The target is an HTH bat-type domain-containing protein from a Euryarchaeota archaeon, and the sequence shown may be just one domain of it.

Target sequence: MMNGLFVSEGALFRTLHLSITAEEGHEVTATEVRDSFESVDFLCSLGAQNQTPMFMLKVVLKPGIVIDEITPTDVFEHIETMDLNGDVAIIQAHLGGPVFRAILQHRGCWLITPSRLTGTRLDITLRGLPEAVAQVRRHIRALSDTYTIHVTEQVDEEVTDLAPIRMPRRRREVLRTAIRKGYYDYPRGCTQGDVAKALSVKQSTVSEHLQRSEAEIIRKWSGL

The site combines a strand surface, including Met56, Met82 and Trp110, with a helical region, including Leu175, Ile179 and Trp221. The starting minibinder has 64 residues and lays two helices across this site.

Starting sequence: SEEERLKRALFIVRIAIEKVKKAKKLAEAARDRNDDDIETLEITLVILNYIKRRILREMKRLRQ

Here is the predicted structure of the unmutated complex.
Amino acid sequence: MMNGLFVSEGALFRTLHLSITAEEGHEVTATEVRDSFESVDFLCSLGAQNQTPMFMLKVVLKPGIVIDEITPTDVFEHIETMDLNGDVAIIQAHLGGPVFRAILQHRGCWLITPSRLTGTRLDITLRGLPEAVAQVRRHIRALSDTYTIHVTEQVDEEVTDLAPIRMPRRRREVLRTAIRKGYYDYPRGCTQGDVAKALSVKQSTVSEHLQRSEAEIIRKWSGL
Amino acid sequence: SEEERLKRALFIVRIAIEKVKKAKKLAEAARDRNDDDIETLEITLVILNYIKRRILREMKRLRQ
């Protein structure tokens, strides 16, 4: 009766925490990244269409570094600066390396906050499907056999709580109708009036529903 | 500036899109999957992509 609602059932997803350090006298990251940044915080994985991971990063620049002057390499390429305030920037960038390429190869798994890179330490938090997380773990362990690095890991199993994302049935119906009619297409395939006719309501009712829904979606999903 | 405000809006919407995509992967893999939850996430993606296109269009207009 109440079984699935109040009991965490198995691993709907896993969260993998990795801490990677190099042996004394070695670095955990490529020279070009180390020489450019005091620290790199990973805000969001933006996928990878060129087989190189792309991220939204918060970086602390080393003295004298100008982001636009950093020469692109196969490890680091700046794409766009979203914000710059003093020595702190938010950027969109490609960031490679064997650990990040390992994450890319396992499509059901992605980097989340908190994840941070310094010259001495890489702390990574990954979330994803259990098999993808298991594959990344195996890949990272194989890398530690090849490189002089020390890896500490912890895995948590969690159930995704979808209640906060749920949308009332009536709102879903309005939005589904608008989508089906092409309201959200480019070029737009219908008017709000067309949606209102399909739902047998006033156009002002549709306008209010669409505006409220758009605002709520942004508010609900825009947090870092 | 207006361009800076649009870049921040674009930053926010891009993050939201990626969060929703990932939530959808988890919801689709759930043993107790709920088709209403999956539809909600699909609708959310359509709307976020629409908002992103509007932001990009306005940024292009400003850069003329």

All structures and binding outcomes here are computed predictions, with no affinity measurements behind them. Each variant carries substitutions in the binder and is compared with the template, the best design up to that point.

## Position 22

Binder Lys22, in the first helix, rests against target Trp110. What does K22N do?

The variant is a better predicted binder and becomes the template. Asn22 keeps the Trp110 contact, and binder Lys25 now reaches that ring too. A shorter, neutral side chain may leave more room for its neighbor.

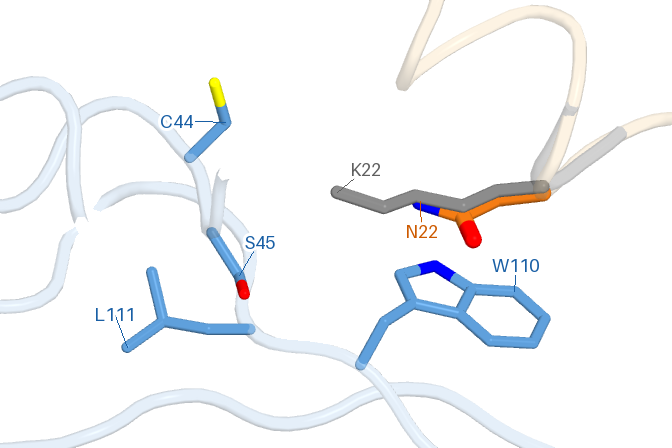
K22N is shown near target Trp110, with the old side chain gray, the new one orange and target residues blue. These views use one predicted model apiece and draw its polar contacts as dashes; a bond that most other predictions lack is treated as absent in the text.

## Positions 11, 16 and 43

Binder Phe11 lies against target Met56, Met82 and Ile90, and binder Ala16 against target Trp221. In the second helix, Ile43 meets target Arg172, Leu175 and Ile179. How do F11V, A16G and I43R fare together?

They score far below the template. Val11 reaches the same partners with less bulk, while Gly16 trades Trp221 for a backbone hydrogen bond to target Ser222. Arg43 brings positive charge close to target Arg176. Looser packing, a more flexible helix and repulsion could all contribute.

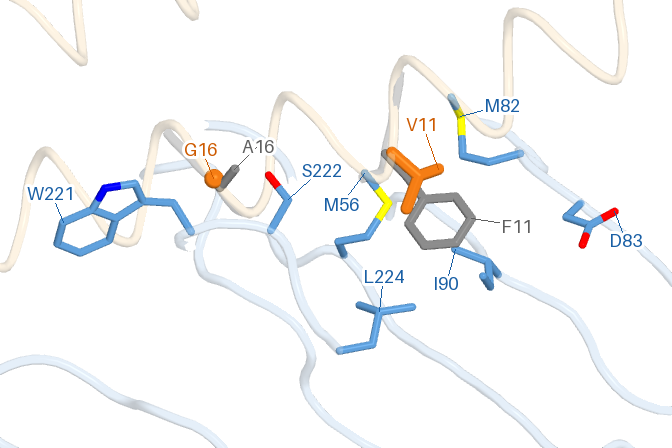
F11V and A16G are shown with target Met56, Met82, Ile90, Trp221 and Ser222.

## Position 26

Binder Leu26 touches target Phe13, Trp110 and Thr160. Does L26M matter?

It is predicted to be harmless, without being an improvement, so the template stays. Met26 retains those partners and adds target Arg127. One flexible nonpolar side chain apparently serves as well as another here.

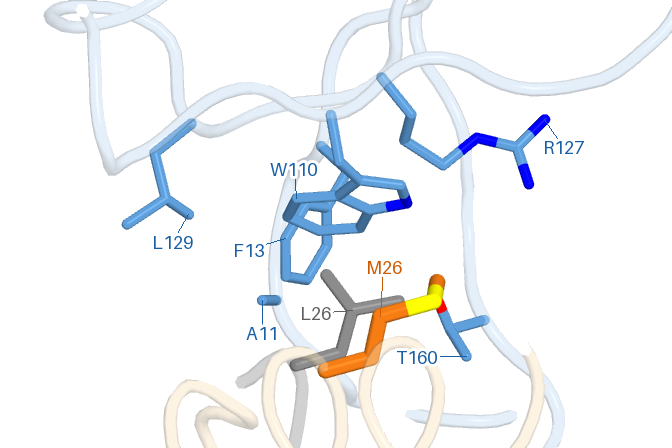
L26M is shown with target Phe13, Trp110, Arg127 and Thr160.

## Positions 25, 50 and 53

Binder Lys25 touches target Trp110 and hydrogen-bonds to the backbone of target Arg107. In the second helix, Tyr50 leans on target Tyr184 and bonds to target Arg188, while Arg53 bonds to the Tyr184 backbone. What follows from K25R, Y50K and R53Q?

The variant underperforms in silico. All three hydrogen bonds disappear, and Gln53 finds no lasting partner. Lys50 forms a salt bridge with target Asp185, which seems too little compensation for the combined losses.

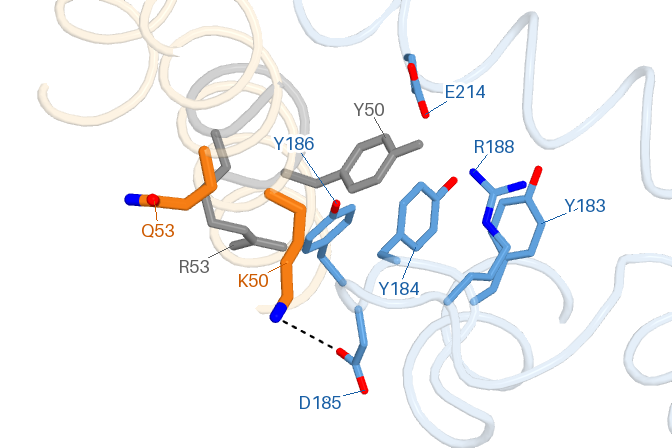
Y50K and R53Q are shown with target Tyr184, Asp185 and Arg188.

## Positions 12, 19 and 53

Binder Ile12 touches target Ser222. Binder Lys19 lies along target Trp221 and bonds to the backbone of target Gly223, and binder Arg53 bonds to that of target Tyr184. What happens with I12P, K19R and R53L?

This variant scores above the template and replaces it. Pro12 meets target Leu224, and Leu53 meets target Tyr186. Arg19 stays on Trp221 while bonding to the backbones of target Leu43 and Ser222. Arginine's branched tip may help by bridging separate stretches of the target, although no single substitution can be credited, especially as proline usually strains a helix.

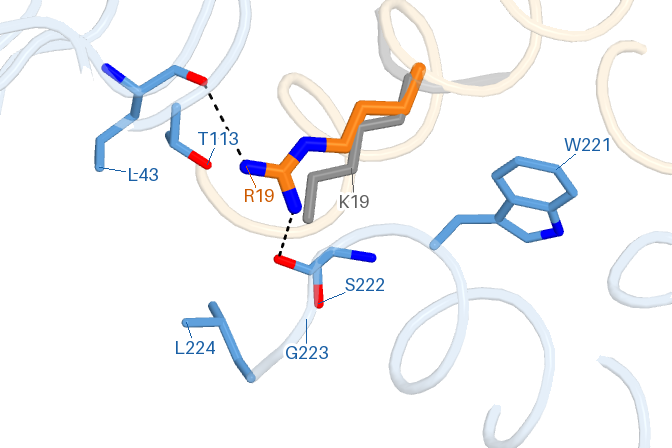
K19R is shown with target Leu43, Trp221, Ser222 and Gly223.

## Positions 11, 16 and 32

Binder Phe11 sits among target Met56, Met82, Ile90 and Leu224, and binder Ala16 faces target Trp221. Asp32, in the binder's loop, touches target Glu9. What is the effect of F11L, A16S and D32N?

The result is a much poorer predicted binder. Leu11 loses Met56, Ser16 adds a hydrogen bond to the backbone of target Ser222, and Asn32 only grazes the target. Leucine may underfill the nonpolar patch, or serine may suit its surroundings less well than alanine.

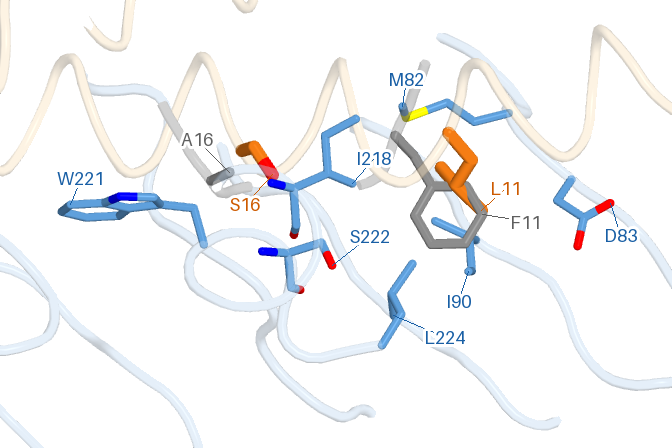
F11L and A16S are shown with target Met82, Ile90, Trp221, Ser222 and Leu224.

## Position 8

Binder Arg8 touches target Asp83, though their original salt bridge is absent in this template. What does R8A change?

The variant scores level with the template and is not kept. Position 8 now makes a backbone-to-backbone hydrogen bond with target Met82. The long, charged side chain appears dispensable.

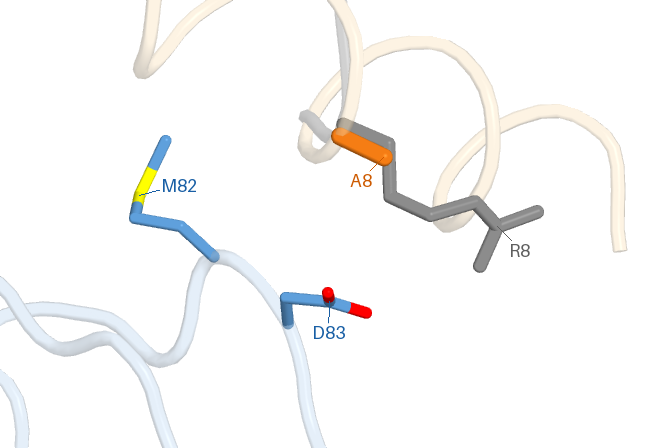
R8A is shown with target Met82 and Asp83.

## Positions 15, 16 and 51

Binder Ile15 nestles among target Leu43, Cys44, Met56 and Ser222, next to binder Ala16 on target Trp221. Binder Ile51 touches target Glu214. How does the site respond to I15W, A16L and I51K?

The combination is predicted to be very harmful. Trp15 keeps only Cys44, Leu16 and Lys51 both reach target Ile218, and binder Phe11 loses target Met82. The bulkier residues may keep the first helix from seating closely.

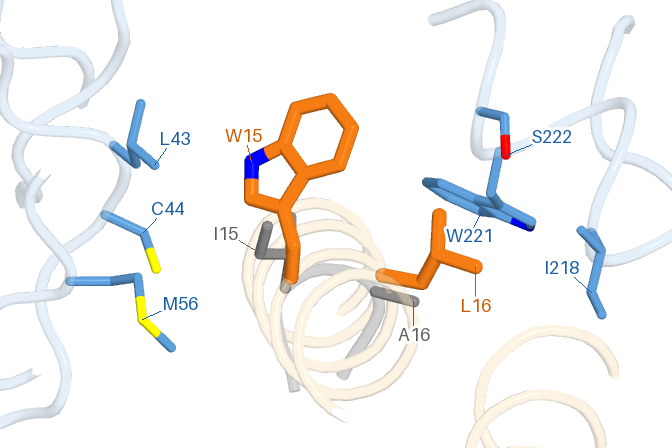
I15W and A16L are shown with target Leu43, Cys44, Met56, Ile218 and Trp221.

## Positions 11, 20 and 22

Binder Phe11 covers the patch around target Met56 and Met82, binder Val20 touches target Trp221, and binder Asn22 touches target Trp110. Where do F11S, V20I and N22K lead?

The variant falls far below the template in silico, and its placement on the target is too uncertain to read contacts from. Swapping a large ring for a small polar group at position 11 is a plausible cause. The variant also undoes the helpful K22N.

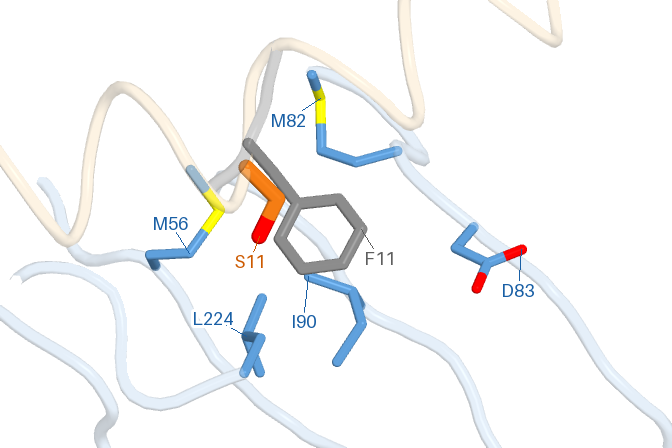
F11S is shown near target Met56, Met82, Ile90 and Leu224, with the variant overlaid on the template's pose.

## Position 51

Binder Ile51 rests against target Glu214. How does I51Y compare?

It is a poorer predicted binder. Tyr51 gains a hydrogen bond to Glu214, but binder Pro12 and Val13 lose their contacts with target Leu224 and Ile218. The larger ring may disturb nearby packing by more than the new bond repays.

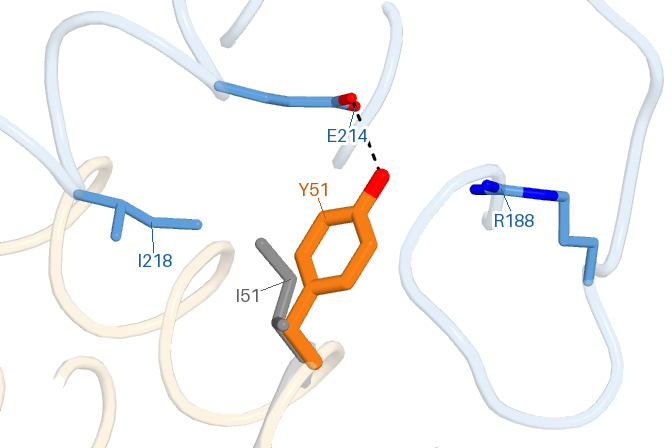
I51Y is shown with target Arg188, Glu214 and Ile218.

## Positions 25, 43 and 47

Binder Lys25 contacts target Arg107 and Trp110. Binder Ile43 fits among target Arg172, Leu175, Arg176 and Ile179, and binder Ile47 lies against target Leu175 and Tyr184. What comes of K25A, I43F and I47K?

The variant scores far below the template, and no reliable binding arrangement emerges. Phe43 may crowd the surface, and Lys47 would put a charge against nonpolar partners, but both explanations are conjecture.

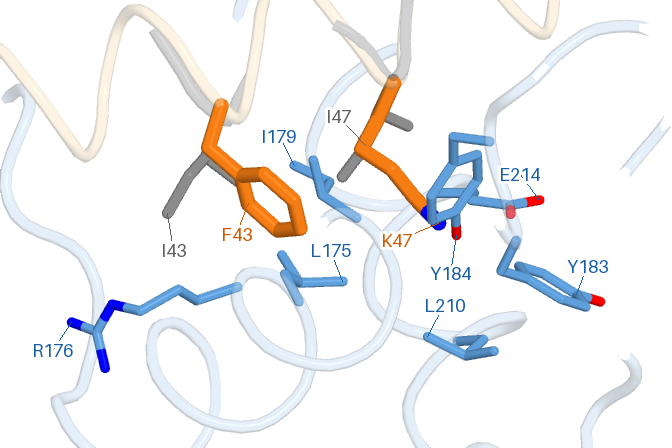
I43F and I47K are shown near target Leu175, Ile179 and Tyr184, with the variant overlaid on the template's pose.

## Position 8 again

Binder Arg8 lies beside target Asp83. Does R8H make a difference?

Predicted binding is essentially unchanged, and the template stands. His8 also touches Asp83. Together with the alanine result, this suggests that the position asks little of its side chain.

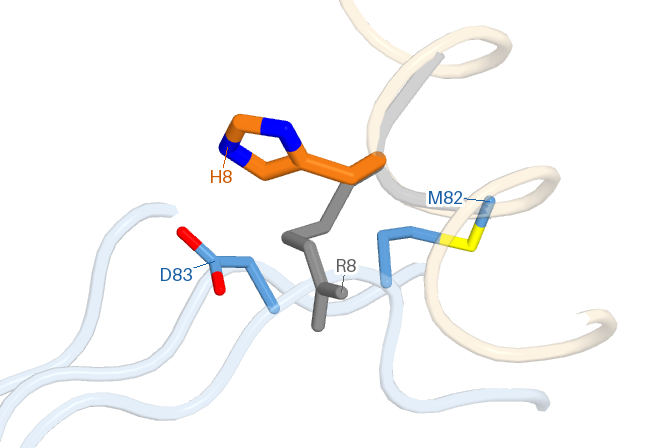
R8H is shown with target Met82 and Asp83.

## Positions 40, 47 and 50

Along the binder's second helix, Thr40 touches target Met167, Ile47 touches target Leu175 and Tyr184, and Tyr50 spans target Tyr184, Asp185 and Arg188. What do T40Y, I47M and Y50E do?

They underperform badly in silico. The binder shifts, with Tyr40 now against target Ile112 and Pro164, and Met47 against target Ile217 and Trp221. Glu50 lands near the similarly charged target Glu214, and binder Asp36 loses its salt bridge to target Arg172. Added bulk and repulsion may together displace the helix.

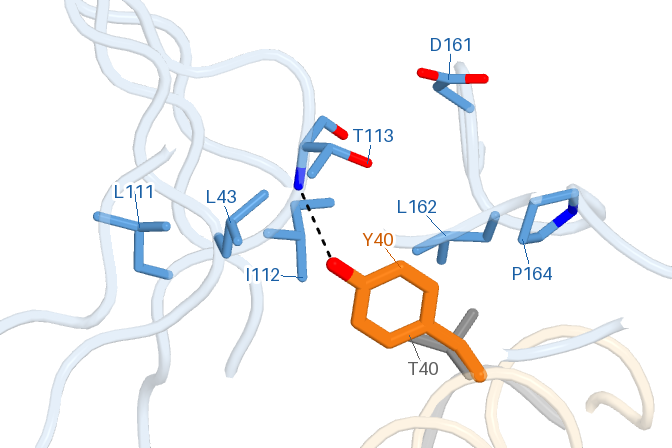
T40Y is shown near target Ile112 and Pro164, with the old binder overlaid on the new pose.

## Positions 26, 43 and 47

Binder Leu26 meets target Phe13 and Trp110, while binder Ile43 and Ile47 flank target Leu175. How do L26W, I43L and I47M, all nonpolar exchanges, turn out?

The variant is a far poorer predicted binder. Trp26 adds target Arg127, Leu43 loses target Arg172, and Met47 spreads to target Ser213, Glu214 and Ile217. These contacts do not readily explain so large a drop. Side-chain shape may matter as much as nonpolar character.

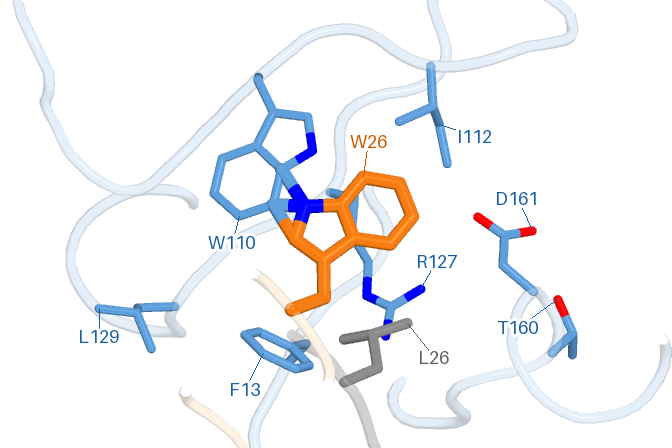
L26W is shown with target Phe13, Trp110 and Arg127.

## Position 31

Arg31, in the binder's loop, only brushes target Ser8, Gly10 and Ala11. What is the effect of R31Q?

It scores about the same as the template and is not carried forward. Gln31 remains just within reach of Ser8 and Gly10. The charge probably contributes little at this edge of the interface.

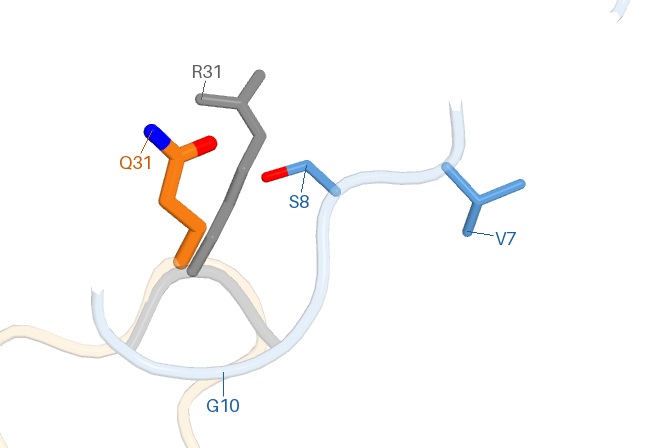
R31Q is shown with target Val7, Ser8 and Gly10.

## Position 19

Binder Arg19 lies along target Trp221 and bonds to the backbones of target Leu43 and Ser222. What does R19E do?

This single substitution is predicted to be very harmful. Glu19 still touches Trp221, but both hydrogen bonds vanish. Unlike arginine or lysine, a charged glutamate cannot donate hydrogen bonds to backbone carbonyls, which likely accounts for the loss.

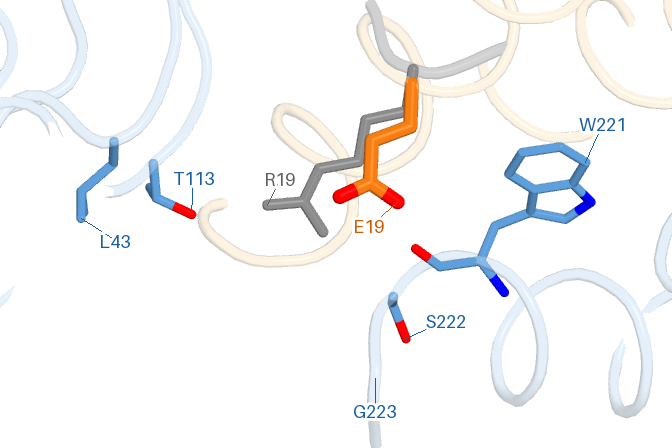
R19E is shown with target Leu43, Trp221 and Ser222.

## Positions 14, 22 and 25

Binder Arg14 touches target Leu46 and Met56 and bonds to target Gln92. Binder Asn22 and Lys25 share target Trp110, and Lys25 also bonds to the backbone of target Arg107. How do R14N, N22I and K25A fare?

The variant performs on a par with the template in silico, so the template remains. The binder repositions, leaving Asn14 with only a faint contact to target Cys44. Ile22 reaches target Phe13, Trp110, Val159 and Leu162, and Ala25 meets target Phe13 and Leu129. New nonpolar packing may offset the lost hydrogen bonds.

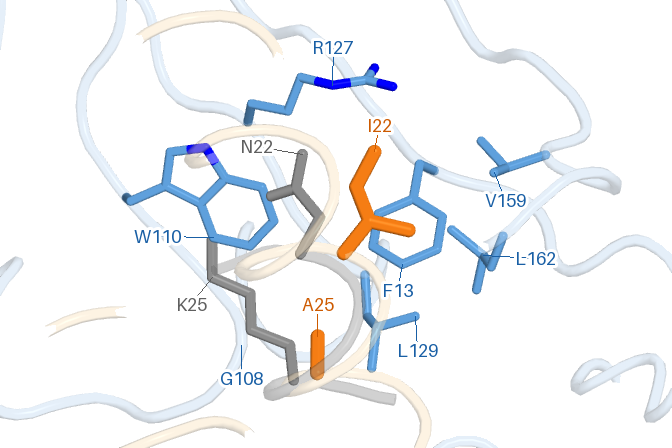
N22I and K25A are shown near target Phe13, Trp110, Leu129, Val159 and Leu162, with the old binder overlaid on the new pose.

## What the predictions favor

The best design carries K22N, I12P, K19R and R53L. It scores far above the starting design, and its interface is predicted with confidence.

Final sequence: SEEERLKRALFPVRIAIERVKNAKKLAEAARDRNDDDIETLEITLVILNYIKLRILREMKRLRQ

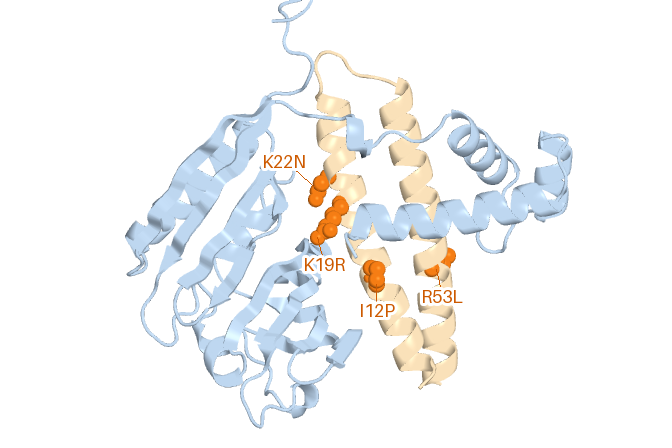
The final complex is shown with the target pale blue, the binder pale orange and the side chains that differ from the start as orange spheres.

In the binder's first helix, the predictions favor a hydrogen-bond donor such as Arg19 facing the backbone of target Leu43 and Ser222, and Asn22 over lysine beside target Trp110. They also favor the large ring of binder Phe11 on target Met56, Met82 and Ile90, a moderately sized Ile15, and a small, nonpolar Ala16 against target Trp221.

In the second helix, they favor Ile43 and Ile47 around target Leu175, Tyr50 against target Tyr184, and isoleucine over tyrosine at position 51. The evidence for binder positions 11, 15, 16, 43, 47 and 50 comes only from combined substitutions, so it is less certain. Binder Asp36, Asp37 and Glu39 pair with target arginines, but were never varied.

Binder positions 8 and 31 look tolerant, and position 26 accepts methionine. The predictions argue against an acid at position 19 and, more tentatively, against shrinking Phe11, crowding the snug nonpolar positions, or placing like charges near target Arg176 or Glu214.